Mutating a minibinder against an OB-fold protein

The target is an OB-fold nucleic acid binding domain-containing protein from Bacillales.

Target sequence: MLSEQELIRREKLNKITQLGINPHPDHFDISHDLKDAADLPDGTEGVRVAGRIVAIRKMGKLDFISIGDIEGKLQLLLKKDVVGEETFEQFHEIIDIGDFIGVEGEMFTTKTGQKTLRIHSYKFLGKSLKPLPEKWHGIQDVELRYRQRYLDLIVTESSQKRFCFEAK

Starting binder sequence: SSYDRFLDFVVEAIEKFKRLGKEIFKTPKSRKILSEKATDFLNYIDLFFATHRPEDVTEEAIEKRRRVYRRVVRELYEAAAQ

Predicted structure:
Amino acid sequence: MLSEQELIRREKLNKITQLGINPHPDHFDISHDLKDAADLPDGTEGVRVAGRIVAIRKMGKLDFISIGDIEGKLQLLLKKDVVGEETFEQFHEIIDIGDFIGVEGEMFTTKTGQKTLRIHSYKFLGKSLKPLPEKWHGIQDVELRYRQRYLDLIVTESSQKRFCFEAK
Amino acid sequence: SSYDRFLDFVVEAIEKFKRLGKEIFKTPKSRKILSEKATDFLNYIDLFFATHRPEDVTEEAIEKRRRVYRRVVRELYEAAAQ
């Protein structure tokens, strides 16, 4: 039988492990929130932002990408000549609308007047919560999704992927 | 700790959205509005976890997310009034 102190220690360890399970490889340090990055002067380098991809417009050797969060959005430019063919093709293979990415690059303004970050490098940060299909209605669907995320993290003591439920 | 208070805040937000769905947002159209705004907020929280280690959570960062939460809730009440 676990002592009260052991139960408290397990709960704290579970919280730390569940929310810091990848304390090094998947963390992305940002320099600015998206809202603030949009106000940076052209030519600002080393800008690091993260967000959810809400649109991708493919134009052959370049893509215009929009990322956003509830506070702001920012247009990105992924250009084959800048990131190289391998990175450009890999981006198309791995990345989907709805994914979270972190990017590092330089601010500029397009000829149409849109403030844009020219991507020098990117990092995949994970899939968003599942898209809400039109038939997914009500708060119980949100609760079940979020409960599943917490239950997965709480239940895993020695294995992080013991099981995952999504009730519909 | 600040991290624990942040987790408490996230639970508070989920329970508020649950209560709104139970008491106010009862039609299919209104439930869609609630679901969309709640999901946008929860995606914002997920992004916070992706960009901050537990030791990097500050009271200022919590308050910023709490301000966004209050704005979302206000928008939901406004949507319900129309």

All structures and binding changes here are computational predictions, not measurements.

Can I order the binder with A50->R without worrying about losing binding?

Result: Yes, binding is predicted to improve. In binder helix 2, alanine only grazes target H27 and F28. Arginine lies against target P25, F100 and L125 and hydrogen-bonds to the backbone of L125 and K127, so its length and polar tip probably both help. The binder shifts, and its helix 1 picks up target R9 and L13. This candidate becomes the current lead.

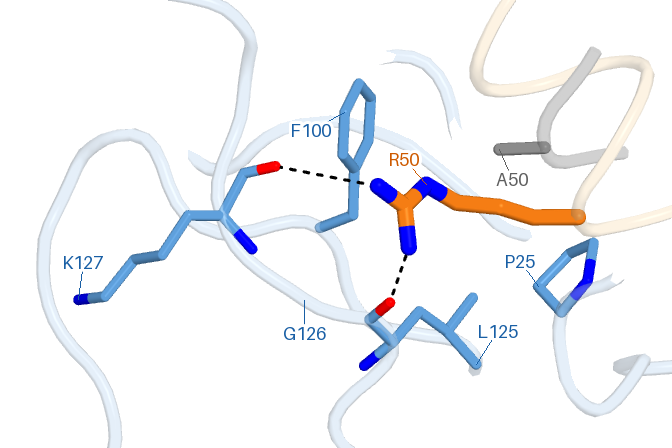
A50->R, with the old side chain gray, the new one orange, and target residues including P25, F100 and L125 blue. Throughout, dashed lines are the polar contacts of just the one model drawn; only those that persist from model to model count as bonds in the text.

Does K22->E + D46->Q + K64->R weaken binding?

Result: Yes, the model says it does. Binder position 22 stays off the target. Q46 adds target F100 and L129 to the I21 contact, and R64 extends lysine's salt bridge with target D33 to D36 and E71. However, binder L34 loses target W136 and binder R71 loses target E71. No single mutation can be blamed, and the lead stands.

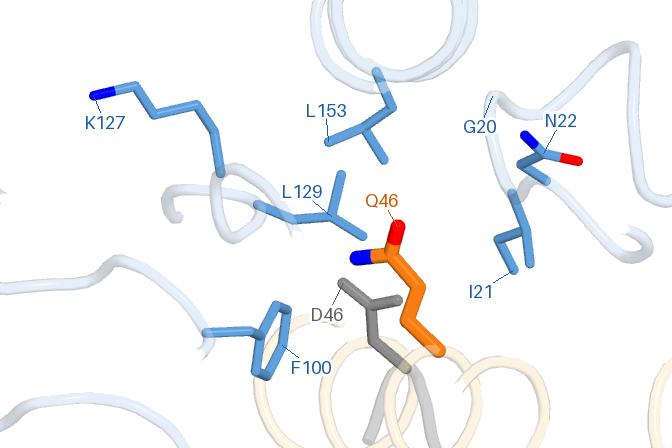
D46->Q near target I21, F100 and L129.

Hypothetically, would K22->E + Y44->K + K64->R make this binder worse or better?

Result: Much worse, by prediction. In the lead, binder Y44 rests against the target's D69, I70 and E71 loop, and binder K64 pairs with target D33. The candidate cannot be placed reliably, so its contacts offer no explanation.

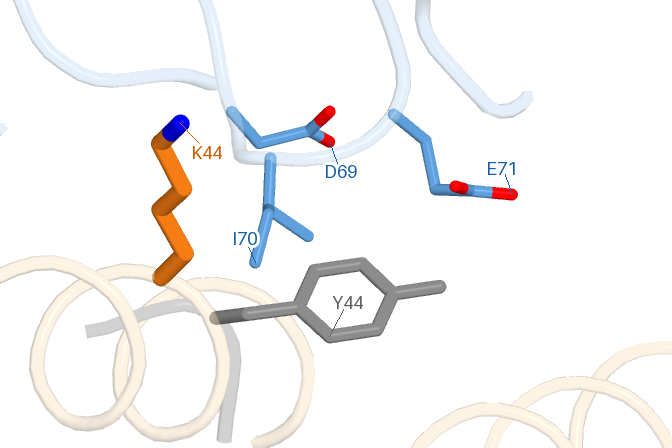
Y44->K laid onto the lead's pose, beside target D69, I70 and E71.

What happens to affinity when L34->Q is introduced?

Result: Predicted affinity falls sharply. Leucine in binder helix 2 sits against target W136, whereas glutamine finds no lasting partner and the binder docks differently. A polar amide is probably a poor substitute for hydrocarbon beside that aromatic ring.

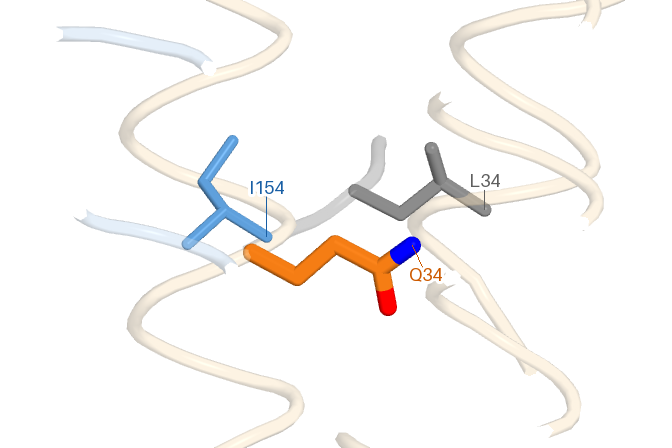
L34->Q near target I154, with the old binder laid onto the new pose.

I would be grateful to learn whether Y44->K + D46->Q + A61->Q is expected to keep, gain or lose binding.

Result: It is likely to lose a great deal. The mutations replace the tyrosine at the target's D69 loop, the aspartate beside target I21 and a helix 3 alanine with no regular partner. No trustworthy complex emerges, leaving the cause open.

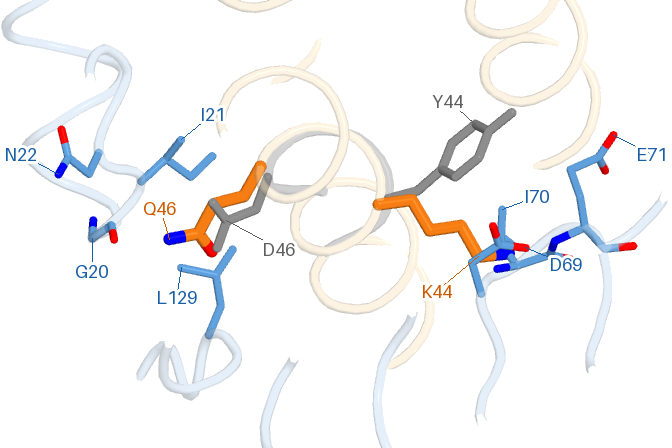
D46->Q and Y44->K laid onto the lead's pose, near target I21, D69, I70 and E71.

Can I order L42->A + L47->Q + F49->E without risking binding?

Result: No, binding likely drops steeply. In the lead, binder L42 meets target L19 and I21, L47 covers target A50, G51, D69 and F100, and F49 meets target I16, I21 and P23. The candidate has no dependable placement. Shrinking or polarizing these side chains together plausibly strips helix 2 of its hydrophobic grip.

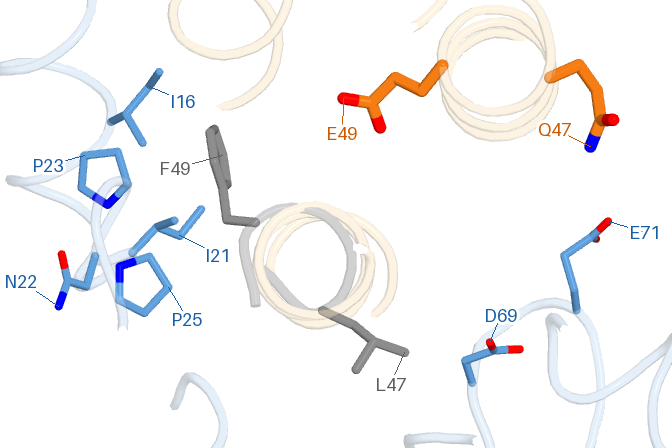
L47->Q and F49->E laid onto the lead's pose, near target I16, I21, P23 and D69.

Does K64->R alone weaken binding?

Result: Yes, it is predicted to. Lysine in binder helix 3 forms a salt bridge with target D33, but here arginine holds no consistent contact and the binder sits differently. Arginine did reach D33 in an earlier candidate, so the contacts do not fully explain the loss.

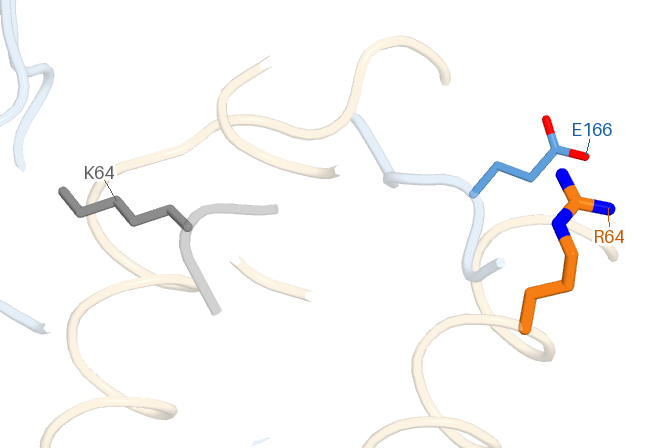
K64->R near target E166, with the old binder laid onto the new pose.

Hypothetically, would K22->E + Y44->K + R65->L make the binder worse or better?

Result: Much better, the model predicts. Binder E22 now brushes target W136 and G138. K44 replaces tyrosine's contacts with hydrogen bonds to the backbone of target D69 and I70, while still touching I70. L65 trades arginine's salt bridge with target D33 for a hydrophobic contact with I70. Binder D40 and N43 also gain target R52.

Y44->K appeared in two poor candidates, so its effect may depend on its companions, and no mutation earns the credit alone. All three join A50->R in the current lead.

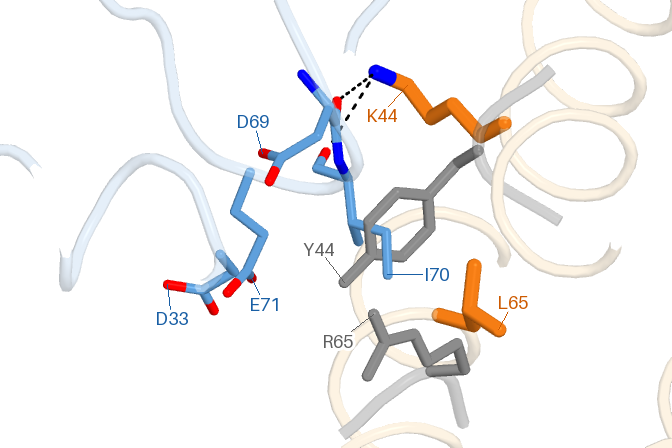
Y44->K and R65->L near target D33, D69, I70 and E71.

What happens to affinity with E36->F + N43->Y + T51->L?

Result: Computed affinity falls sharply. Binder N43 sits among target R52, F100, S128 and L129 and hydrogen-bonds to the L129 backbone, while tyrosine keeps only R52. F36 leaves target P131, L51 only skims the I30 that threonine met, and the binder shifts. These larger side chains may fit helix 2's sites poorly.

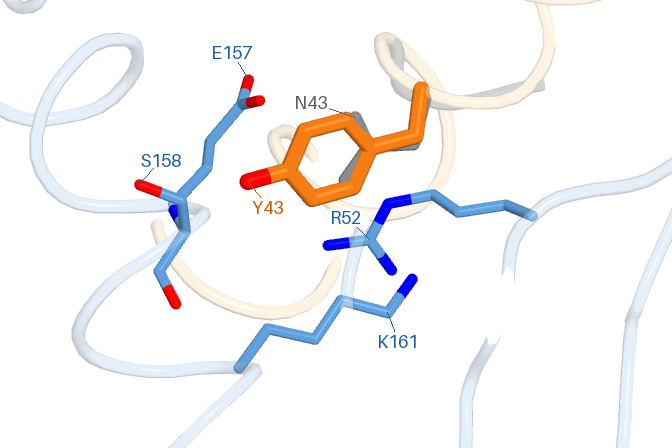
N43->Y near target R52, E157, S158 and K161, with the old binder laid onto the new pose.

Is R31->G + R50->N + H52->P expected to keep, gain or lose binding?

Result: It is likely to lose heavily, and the model cannot settle on a complex. In the lead, binder R31 hydrogen-bonds to target H137, R50 reaches target L125, and H52 grazes target H27. Glycine and asparagine lack arginine's reach, while glycine and proline could also disturb helix 2 and the following loop.

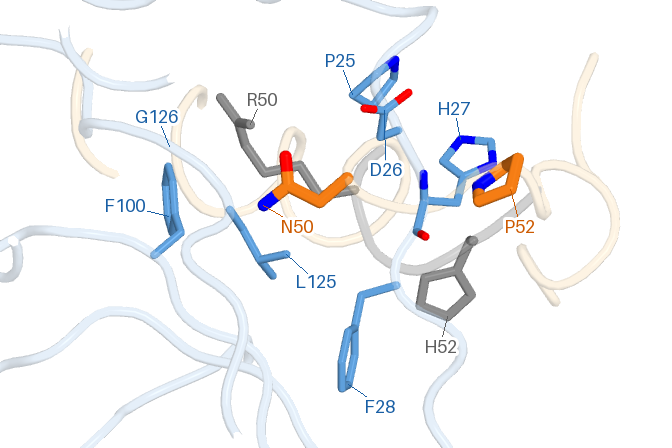
R50->N and H52->P laid onto the lead's pose, near target P25, H27, F100 and L125.

Can I order E22->N without worrying about binding?

Result: No, binding likely drops. Both side chains, in binder helix 1, only brush the target around W136 and G138. Farther away, binder D40 and N43 lose target R52. The local contacts do not explain why glutamate fares better.

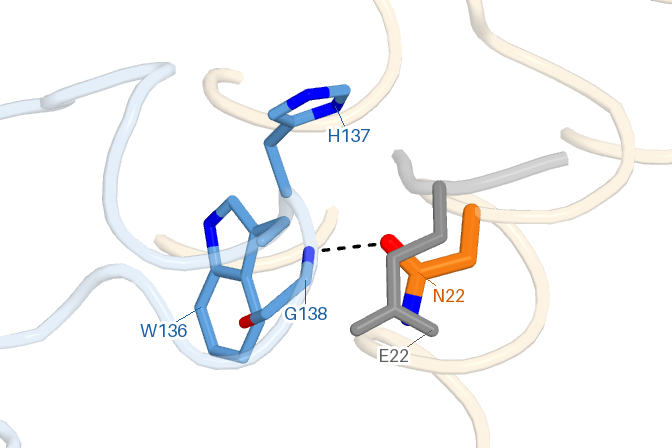
E22->N beside target W136, H137 and G138.

Does N43->D + R50->A + R53->K weaken binding?

Result: Yes, greatly, according to the prediction. Binder D43 keeps the bond to target L129 and gains a salt bridge with target R52. But binder A50 cannot reach target F100 or L125, K53 lacks arginine's salt bridge with target D29, and the binder shifts. Undoing the earlier gain at position 50 probably contributes.

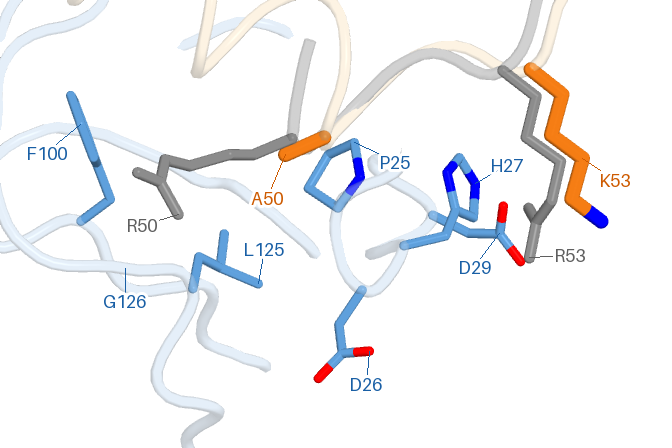
R50->A and R53->K near target P25, H27, D29, F100 and L125.

Hypothetically, would R67->M make the binder worse or better?

Result: Much worse, as modelled. Arginine in binder helix 3 forms a salt bridge with target E71, whereas uncharged methionine makes no lasting contact. Binder D40 also loses target R52. The charge pair at E71 seems to help hold this side of the interface.

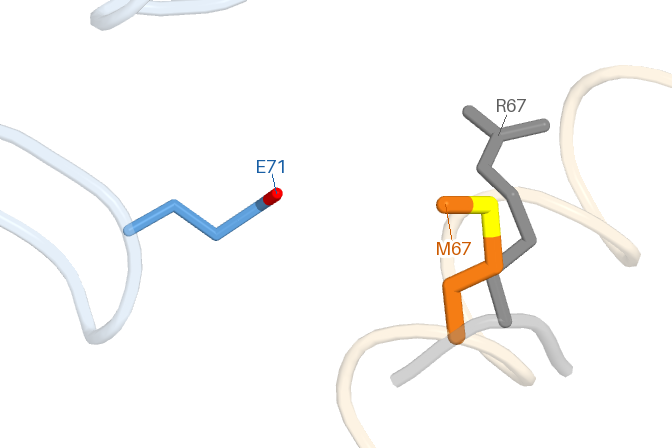
R67->M beside target E71.

What happens to affinity when T39->R is introduced?

Result: Predicted affinity falls steeply. Threonine in binder helix 2 nestles against target L129, K130 and P131. Arginine hydrogen-bonds to the L129 backbone and touches L132, but binder L34 and A38 lose target W136, and S35 loses its bond to L132. The long side chain probably disrupts a close fit to this loop.

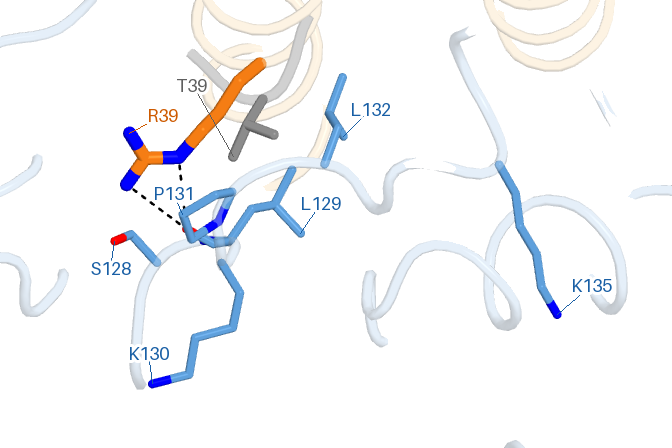
T39->R beside the target loop containing L129, K130, P131 and L132.

I would be grateful to learn whether D8->E + F25->Y + L47->F should keep, gain or lose binding.

Result: It is likely to lose binding. Binder E8 lacks aspartate's salt bridge with target K12, and position 25 stays off the target. F47 keeps leucine's partners and adds target I70, yet binder F17 and A38 lose target W136. The mutations' separate effects are unknown.

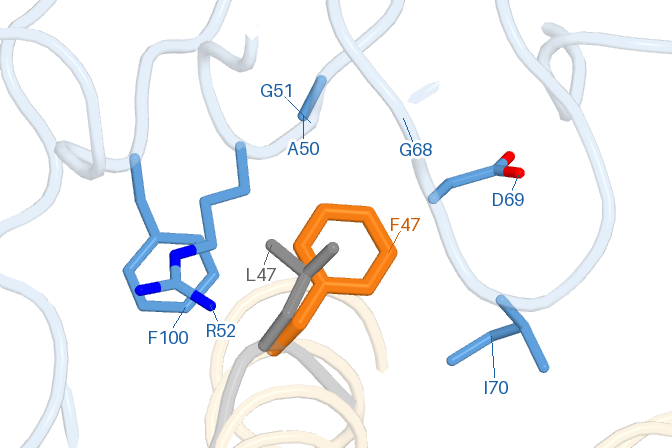
L47->F near target A50, G51, D69, I70 and F100.

The best design carries K22->E + Y44->K + A50->R + R65->L and is predicted to bind far better than the start, with a confidently modelled interface.

Final binder sequence: SSYDRFLDFVVEAIEKFKRLGEEIFKTPKSRKILSEKATDFLNKIDLFFRTHRPEDVTEEAIEKLRRVYRRVVRELYEAAAQ

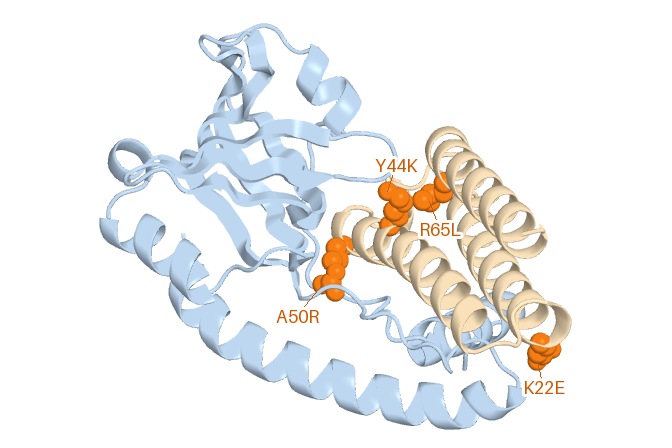
The final complex, with the target pale blue, the binder pale orange and the mutated side chains as orange spheres.

The predictions favor an interface built around binder helix 2. They support arginine at 50 reaching the target's L125 backbone, leucine at 34 against target W136, and compact threonine at 39 beside target P131. Combined mutations suggest, less directly, keeping hydrophobic L42, L47 and F49 and the hydrogen-bonding N43.

Around that helix, the model prefers arginine at 67 facing target E71, lysine over arginine at 64 facing target D33, and glutamate over asparagine at 22. Binder K44 and L65 suit the target's I70 loop as part of a set with E22.

The predictions argue against polar replacements on the hydrophobic face, bulk at 39 and loss of charge at 67. A new contact is not enough, since several candidates gain one, give up others and are predicted to bind less well.